Mutations in an antibody Fv designed against a plasmid stabilization system protein

The target was a plasmid stabilization system protein from Planctomycetota, possibly a single domain of it.

Target sequence: MLQPIFTGPARRDLGAIWKHIAADSAEAADRFVDEVDRRIHLLCAQPTQGERDHRVGGCRRVLIGRYLLFYEQAGRELRILRLYHSARRIEKMRLRPDDSP

Starting Fv, with heavy (HC) and light (LC) chains each numbered sequentially: VH: QVQLVQSGAEVVKPGASVKVSCKASGYTSYNAYMHWVRQAPGQGLEWIGSISPGNGNTNYAQKFQGRATLTVDTSISTAYMELSRLRSDDTAVYYCTRSRNIEPYGLYVWGKGTTVTVSS VL: DIVMTQTPLSLSVTPGQPASISCKSSQSLLSIFGFDALSWYLQKPGQSPQSLIYKGAYRRSGVPDRFSGSGSGTDFTLKISRVEAEDVGVYYCGQILQGRTTFGSGTKVEIK

A model of the two together, with the target as the first chain:
């Protein structure tokens, strides 16, 4: 069972997503975070479940609601890299911790 | 809909131990911290500690380090708080309460409390 | 641990008038998620505490809009725009960072 680790950018992404959903409903925002937590637990058991992202070797993605969660396995860690709205253009993304859109 | 159901009132003697239970409906061990908070008669809220059921990590307030033990039995969705070497000033209502695992801000569900009376 | 200083210790309020409670932390409560890890709780007489406000300013579902939270960093305020009889009880601020929490000493709110 891998240990989940959020990168700094992924934590900020999650906070921004929460605020966006909470503009309509704080309850819906809280449910989304709970679903993210549940899906990460499943990924820690089966890390190859997500689709490969061809830009970064070992990087994978899963859809959670309207958002893509990007992750990689690094040894015994499951590293959560970014969360982006699924409609965003992927070539404008930065997946590394020092990336800023 | 999460509810927390606590065990019944206890009357114990000084020097003994007490173990309070808290059963969560809909609880999964990896989705929430379980916290324990007490309140002596006429007093404010005092945090005892927390446990993460997912990895079993515990945190204790310094005052309770070495006296309080927090455990979880995930097979029955039940958390436990054991307090040893009881004194009369441990007389209080003991609450279990829950925060989220990855965003643990706010104690959003509270049990109804378990009254523990330490009496000689 | 982070010390939470809450003022005043008690309030006696005429029904329909506003009330304001201050909470100050010994350290910044701003988390890496971009929220202040500050919550407000109400304990009505004979009841367990209930959550009112979380992440500094967000009302829990079912909490009337006369309750509002504000502030950031180390200084926080809970306001009740028009106090009603059902608002009587003890209000606590509290923080949770990294699985640890501390509470303010409480503010007892009474109706005149």
């Amino acid at each position: 069972m891998l240990q989940p680790i959020f990168t700094g950018p992924a934590r900020r992404d999650l906070g921004a997503i929460w605020k966006h959903i909470a503009a309509d409903s704080a309850e819906a925002a809280d449910r989304f975070v709970d679903e993210v937590d549940r899906r990460i637990h499943l990924l820690c058991a089966q890390p190859t479940q997500g689709e490969r992202d061809h830009r970064v070797g070992g990087c994978r993605r899963v859809l959670i609601g309207r958002y893509l969660l990007f992750y990689e396995q690094a040894g015994r860690e499951l590293r959560i890299l970014r969360l982006y709205h699924s409609a965003r253009r992927i070539e404008k993304m930065r997946l590394r911790p020092d990336d800023s859109p | 809909q999460v509810q927390l159901v606590q065990s019944g009132a206890e009357v114990v003697k000084p020097g003994a131990s007490v173990k309070v239970s808290c059963k969560a409906s809909g609880y999964t061990s990896y989705n929430a911290y379980m916290h324990w908070v007490r309140q002596a008669p006429g007093q404010g809220l005092e945090w005892i500690g927390s446990i993460s059921p997912g990895n079993g990590n515990t945190n204790y307030a310094q005052k309770f380090q070495g006296r309080a033990t927090l455990t979880v039995d995930t097979s029955i969705s039940t958390a436990y708080m054991e307090l040893s070497r009881l004194r009369s000033d441990d007389t209080a209502v003991y609450y279990c309460t829950r925060s989220r695992n990855i965003e643990p801000y706010g104690l959003y569900v509270w049990g109804k409390g378990t009254t523990v009376t330490v009496s000689s | 641990d982070i010390v939470m200083t809450q003022t005043p210790l008690s309030l006696s309020v005429t029904p329909g008038q506003p009330a304001s409670i201050s909470c100050k932390s010994s350290q910044s409560l701003l988390s890496i998620f971009g929220f202040d890890a500050l919550s407000w709780y109400l304990q009505k007489p004979g009841q367990s505490p209930q959550s009112l406000i979380y992440k500094g300013a967000y009302r829990r579902s079912g909490v009337p809009d006369r309750f509002s939270g504000s502030g950031s960093g180390t200084d926080f305020t809970l306001k009740i725009s028009r106090v009603e009889a059902e608002d009587v009880g003890v209000y606590y601020c509290g923080q949770i960072l990294q699985g640890r929490t501390t509470f303010g000493s409480g503010t007892k709110v009474e109706i005149k």

All structures and effects described here were computed, not measured.

The first variant carried tyrosine in place of HC Asn31, in CDR-H1, and was predicted to reduce binding. Asparagine had only grazed target Asp37, whereas tyrosine lay against target Pro4, His41 and Cys44 and hydrogen-bonded to His41. These added contacts did not explain the decline, and the starting design remained the current lead.

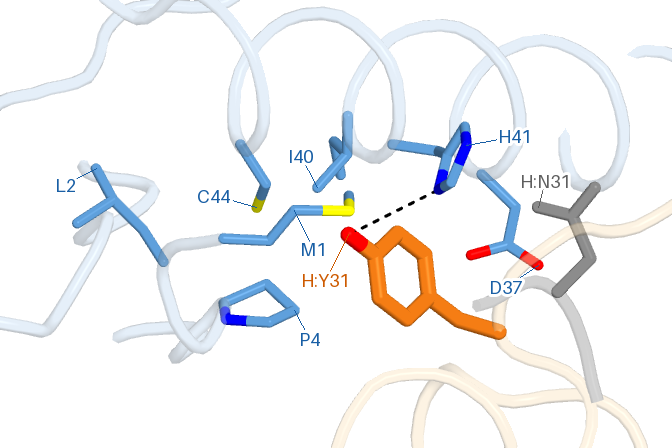
Tyrosine (orange) in place of HC Asn31 (gray) near target Pro4, Asp37, His41 and Cys44 (blue), with the old binder laid onto the new pose. Here and below, any dashes link polar atoms that lie close in one sampled model; only those that persist from model to model count as bonds in the text.

With threonine in place of LC Ile32, in CDR-L1, the modelled complex seemed more tightly bound. Isoleucine had rested against target Arg11, while threonine formed a hydrogen bond to it. A small polar side chain may suit this charged neighbour better than a hydrocarbon does. This variant became the current lead.

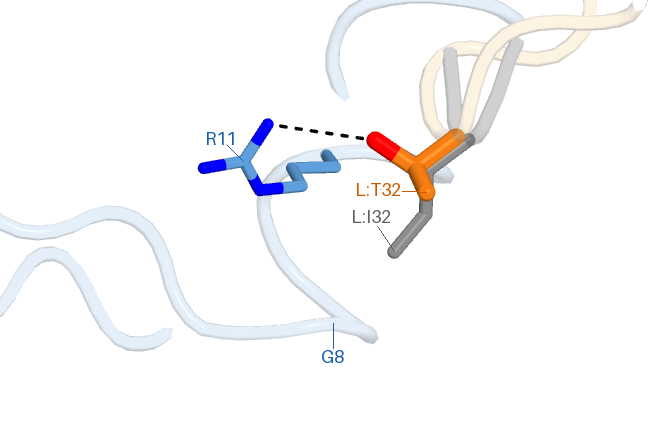
Threonine in place of LC Ile32, with target Gly8 and Arg11.

With tyrosine in place of LC Lys55, in CDR-L2, the predicted interaction was strongly disfavoured. Both residues contacted target Trp18. LC Thr32 lost its hydrogen bond to target Arg11, although HC Asn55 reached target Gln3 and HC Tyr105 bonded to target Asp30. Losing a positive charge near that aspartate may have been costly, and lysine was retained.

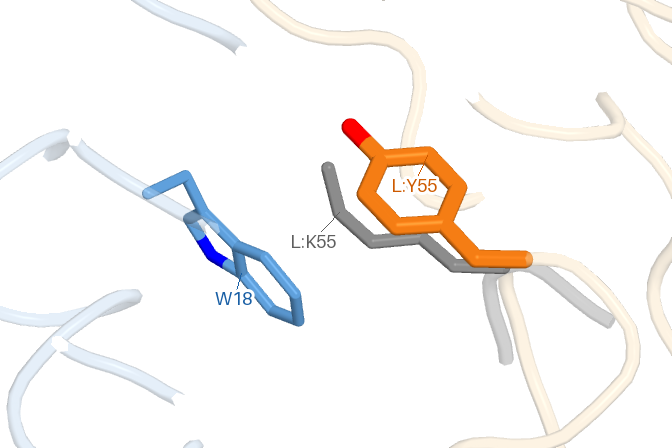
Tyrosine in place of LC Lys55, with target Trp18.

Serine in place of HC Ile102, in CDR-H3, together with lysine in place of LC Phe33, in CDR-L1, sharply lowered predicted affinity. No reliable pose emerged, so the new contacts were unknown. Isoleucine had touched target Phe6, Val33 and Asp37, and phenylalanine target Arg11 and Leu14. Both mutations gave up hydrophobic surface, but their effects could not be separated, and neither was kept.

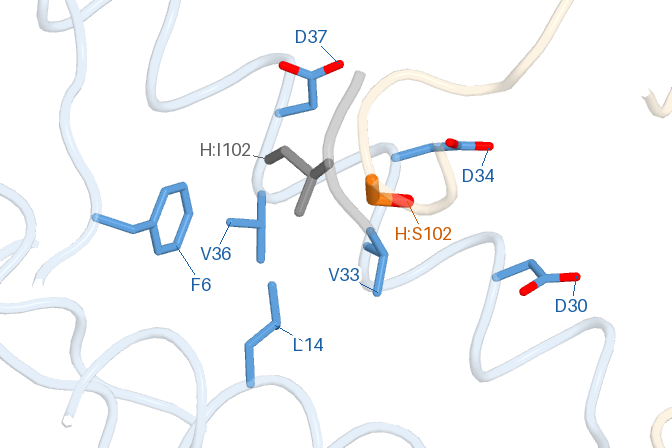
Serine in place of HC Ile102 near target Phe6, Leu14, Val33 and Asp37, with the variant laid onto the earlier design's pose.

After tryptophan was put in place of LC Tyr54, a framework residue, the Fv was expected to bind far more loosely. Tyrosine had lain against target Trp18 and Asp30 and hydrogen-bonded to the latter. Tryptophan only brushed Asp30, and HC Ile102 shifted from target Asp37 to Leu14. The larger ring system probably fitted poorly, and tyrosine stayed.

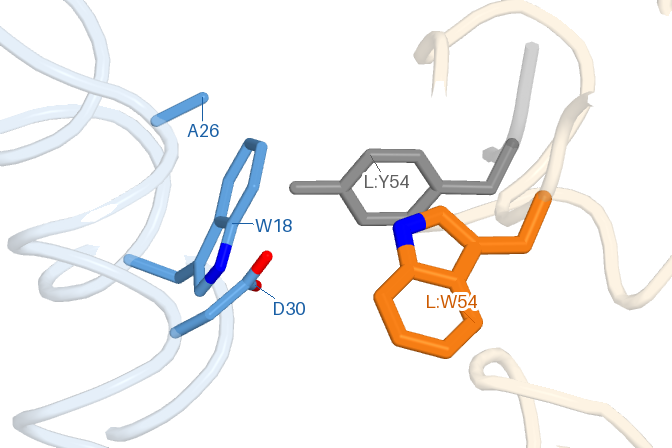
Tryptophan in place of LC Tyr54, with target Trp18, Ala26 and Asp30.

Glycine in place of LC Tyr54 reduced predicted binding. The position lost all stable contact with the target, and gains by HC Glu103 at target Leu14 and LC Tyr58 at target Ala22 did not compensate. The penalty was milder than with tryptophan, suggesting that a gap was better tolerated than ill-fitting bulk. The current lead was unchanged.

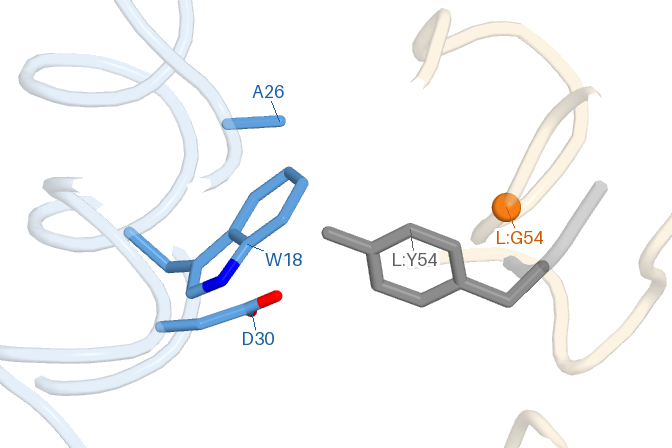
Glycine in place of LC Tyr54, with target Trp18, Ala26 and Asp30.

With isoleucine in place of HC Arg100, in CDR-H3, the modelled complex seemed more loosely bound. Arginine had formed a salt bridge with target Asp34, which the uncharged isoleucine scarcely reached. New hydrogen bonds from HC Asn31 to target Asp37 and from HC Tyr105 to target Asp30 apparently could not replace the charge pair. Arginine was kept.

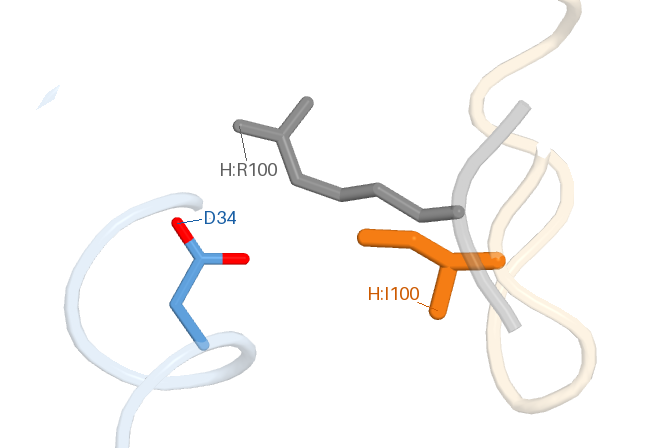
Isoleucine in place of HC Arg100, with target Asp34.

With methionine in place of LC Tyr58, in CDR-L2, the predicted interaction was disfavoured. Both side chains contacted target Trp18, so the contacts did not account for the difference, although a flat ring may meet the indole better than a flexible chain does. The mutation was dropped.

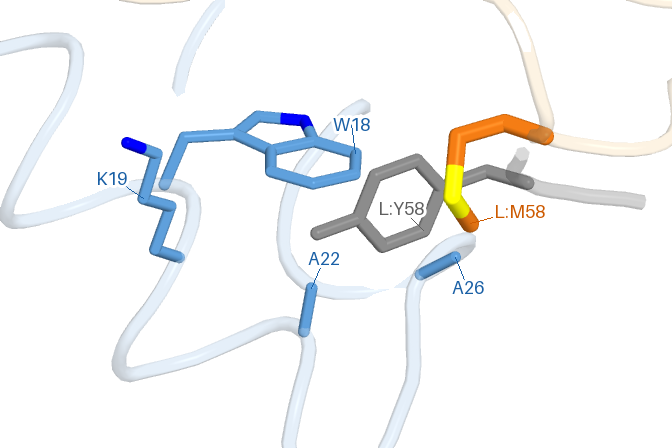
Methionine in place of LC Tyr58, with target Trp18, Lys19, Ala22 and Ala26.

Aspartate in place of LC Phe33 lowered predicted affinity. Phenylalanine had covered target Arg11 and Leu14, whereas aspartate made only marginal contact with Arg11 and formed no salt bridge. HC Ile102 gained contacts with both target residues, but LC Thr32 lost its hydrogen bond. The site seemed to prefer nonpolar surface to a complementary charge, and phenylalanine remained.

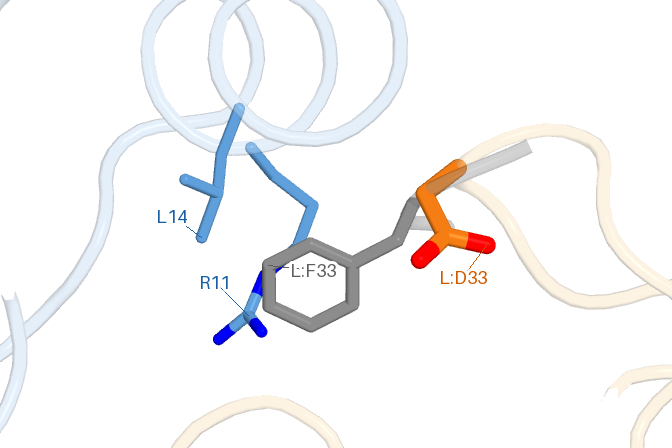
Aspartate in place of LC Phe33, with target Arg11 and Leu14.

After methionine was put in place of HC Glu103, in CDR-H3, the Fv was expected to bind more tightly. Glutamate had made no persistent contact in the current lead, while methionine settled against target Leu14, Trp18 and Val33. A flexible nonpolar chain plausibly suited this hydrophobic patch better than a carboxylate. HC Asn31 also bonded to target Asp37, and LC Phe33 reached target Phe6. This variant became the current lead.

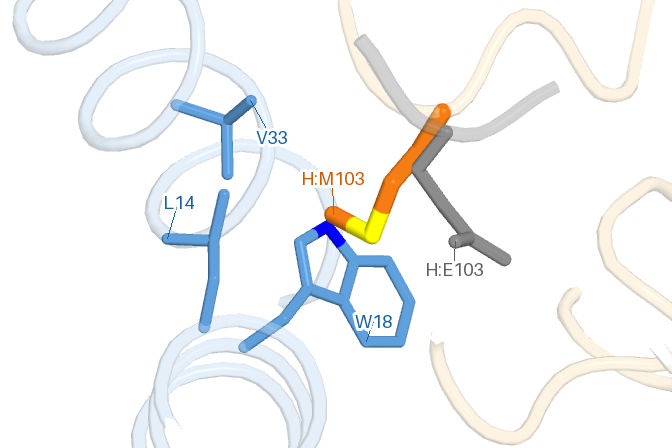
Methionine in place of HC Glu103, with target Leu14, Trp18 and Val33.

Tryptophan in place of HC Met103, combined with leucine in place of LC Phe35, in CDR-L1, reduced predicted binding. Tryptophan touched the same residues as methionine, and leucine kept target Trp18 and Lys19 but lost Gly15. HC Tyr30 gained target Arg38, but HC Arg100 lost a salt bridge to target Asp30 and HC Asn101 its hydrogen bond to target Asp37. Extra bulk may have displaced CDR-H3, though neither mutation was tested alone. The pair was discarded.

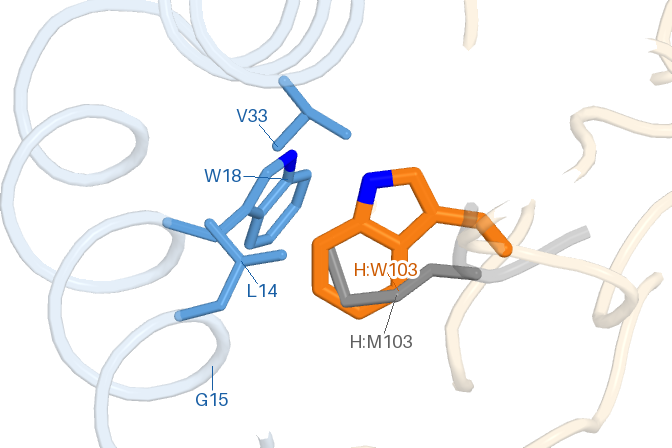
Tryptophan in place of HC Met103, with target Leu14, Gly15, Trp18 and Val33.

With lysine in place of HC Ser29, in CDR-H1, and tryptophan in place of LC Tyr54, the modelled complex seemed more loosely bound. Serine had grazed target Asp37, and lysine found no stable partner. Tryptophan touched target Asp30 but lost the hydrogen bond and the contact with target Trp18. The HC lost links from Asn31, Arg100 and Met103 to target Asp37, Asp30 and Val33, respectively. The result was consistent with tryptophan's earlier effect, leaving lysine's role unclear. Neither mutation was carried forward.

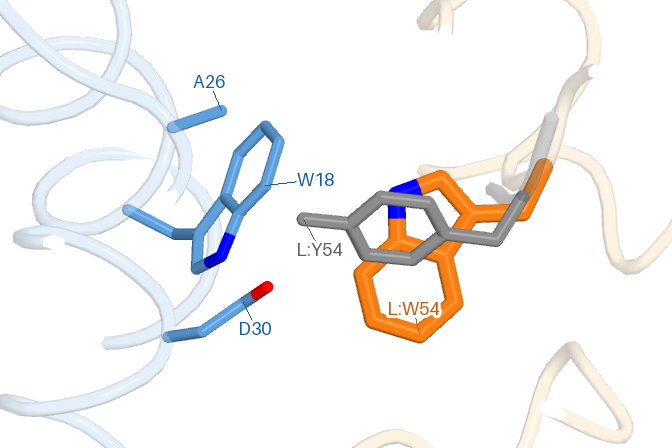
Tryptophan in place of LC Tyr54, with target Trp18, Ala26 and Asp30.

With histidine in place of HC Ser29 and leucine in place of LC Phe35, the predicted interaction was favoured. Where serine had skimmed target Asp37, histidine lay against target Asp34 and hydrogen-bonded to it. Leucine again kept target Trp18 and Lys19. HC Tyr30 gained target Arg38 and LC Tyr58 gained target Ala22 and Ala26, while the HC Asn31 bond to target Asp37 and the LC Phe33 contact with target Phe6 disappeared. The histidine bond offered a plausible explanation, but neither mutation could be credited alone. Both entered the current lead.

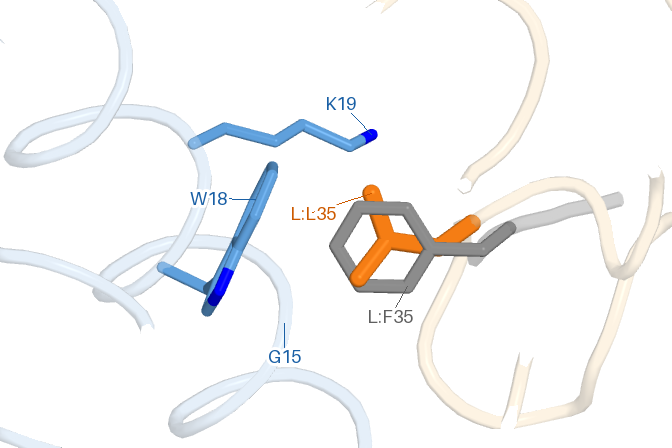
Leucine in place of LC Phe35, with target Gly15, Trp18 and Lys19.

Isoleucine in place of LC Thr32, a reversion, lowered predicted affinity. Threonine by then only brushed target Arg11 and Arg12, whereas isoleucine rested against Arg11, and LC Tyr54 gained target Ala26. Threonine's advantage therefore seemed to reflect polarity or size more than one particular hydrogen bond, and it was retained.

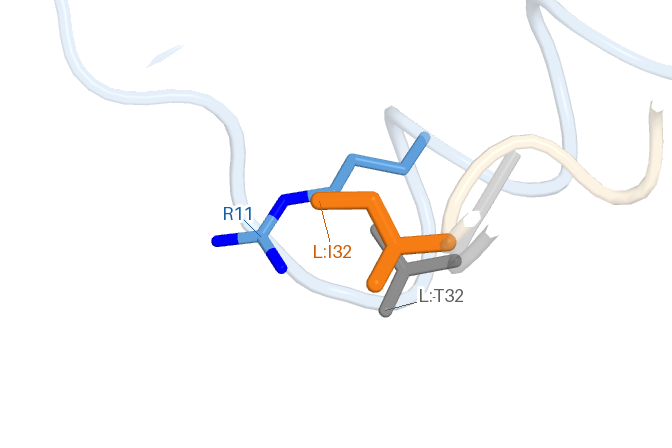
Isoleucine in place of LC Thr32, with target Arg11.

After leucine was put in place of LC Tyr58, the Fv was expected to bind much more loosely. Tyrosine had spanned target Trp18, Ala22 and Ala26, but leucine reached only Trp18, and HC Arg100 lost its salt bridge to target Asp30. As with methionine, an aliphatic chain seemed a poor substitute for the ring. The current lead stood.

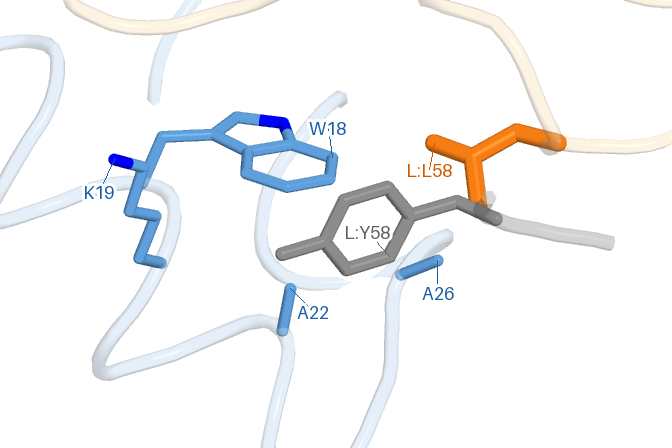
Leucine in place of LC Tyr58, with target Trp18, Lys19, Ala22 and Ala26.

Arginine in place of LC Tyr54, with phenylalanine in place of LC Tyr58, left predicted binding about as it was. Arginine gave up target Trp18 but formed salt bridges with target Glu27 and Asp30 and a hydrogen bond to the backbone of target Ala26. Phenylalanine preserved tyrosine's contacts, and LC Ser61 gained a backbone hydrogen bond with target Glu27. The polar gains may have offset the lost ring contact, although opposing effects of the two mutations could not be excluded. Neither was adopted.

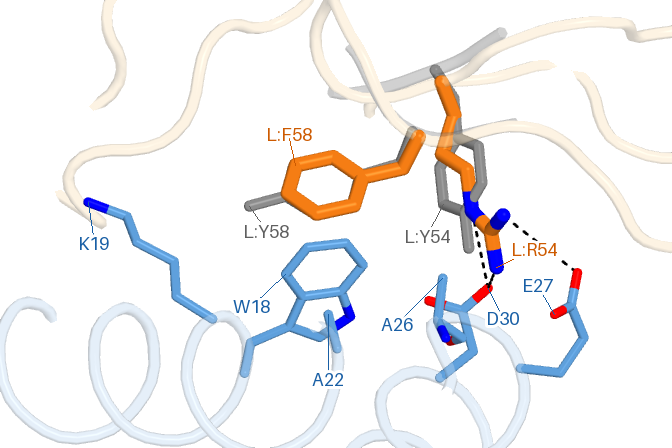
Arginine in place of LC Tyr54 and phenylalanine in place of LC Tyr58, with target Trp18, Ala22, Ala26, Glu27 and Asp30.

The best design carried HC His29 and Met103 and LC Thr32 and Leu35. Its interface was modelled with confidence, and it was predicted to bind far better than the starting Fv.

Final sequence: VH: QVQLVQSGAEVVKPGASVKVSCKASGYTHYNAYMHWVRQAPGQGLEWIGSISPGNGNTNYAQKFQGRATLTVDTSISTAYMELSRLRSDDTAVYYCTRSRNIMPYGLYVWGKGTTVTVSS VL: DIVMTQTPLSLSVTPGQPASISCKSSQSLLSTFGLDALSWYLQKPGQSPQSLIYKGAYRRSGVPDRFSGSGSGTDFTLKISRVEAEDVGVYYCGQILQGRTTFGSGTKVEIK

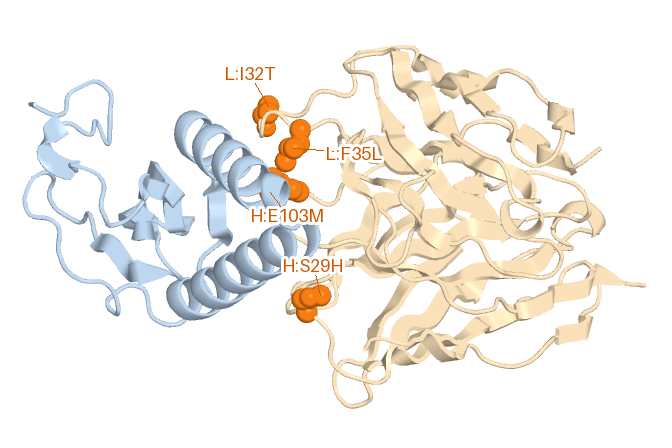
The final complex, with the target in pale blue, the Fv in pale orange and side chains that differ from the start as orange spheres.

Overall, the predictions favoured nonpolar cover for target Phe6, Leu14, Trp18 and Val33, supplied by HC Ile102 and Met103 and LC Phe33 and Leu35, with an aromatic ring at LC 58 spanning target Trp18, Ala22 and Ala26. Target Asp30, Asp34 and Asp37 were best met by positive charges and hydrogen-bond donors: HC His29, Arg100 and Asn101 and LC Tyr54 and Lys55. A small polar residue was preferred at LC 32, beside target Arg11.

The predictions disfavoured charge at LC 33, glutamate at HC 103, tryptophan or glycine at LC 54, aliphatic residues at LC 58, and the tested uncharged replacements for HC Arg100 and LC Lys55. Added bulk was no guarantee of improvement, as tyrosine at HC 31 extended the contact surface yet weakened predicted binding.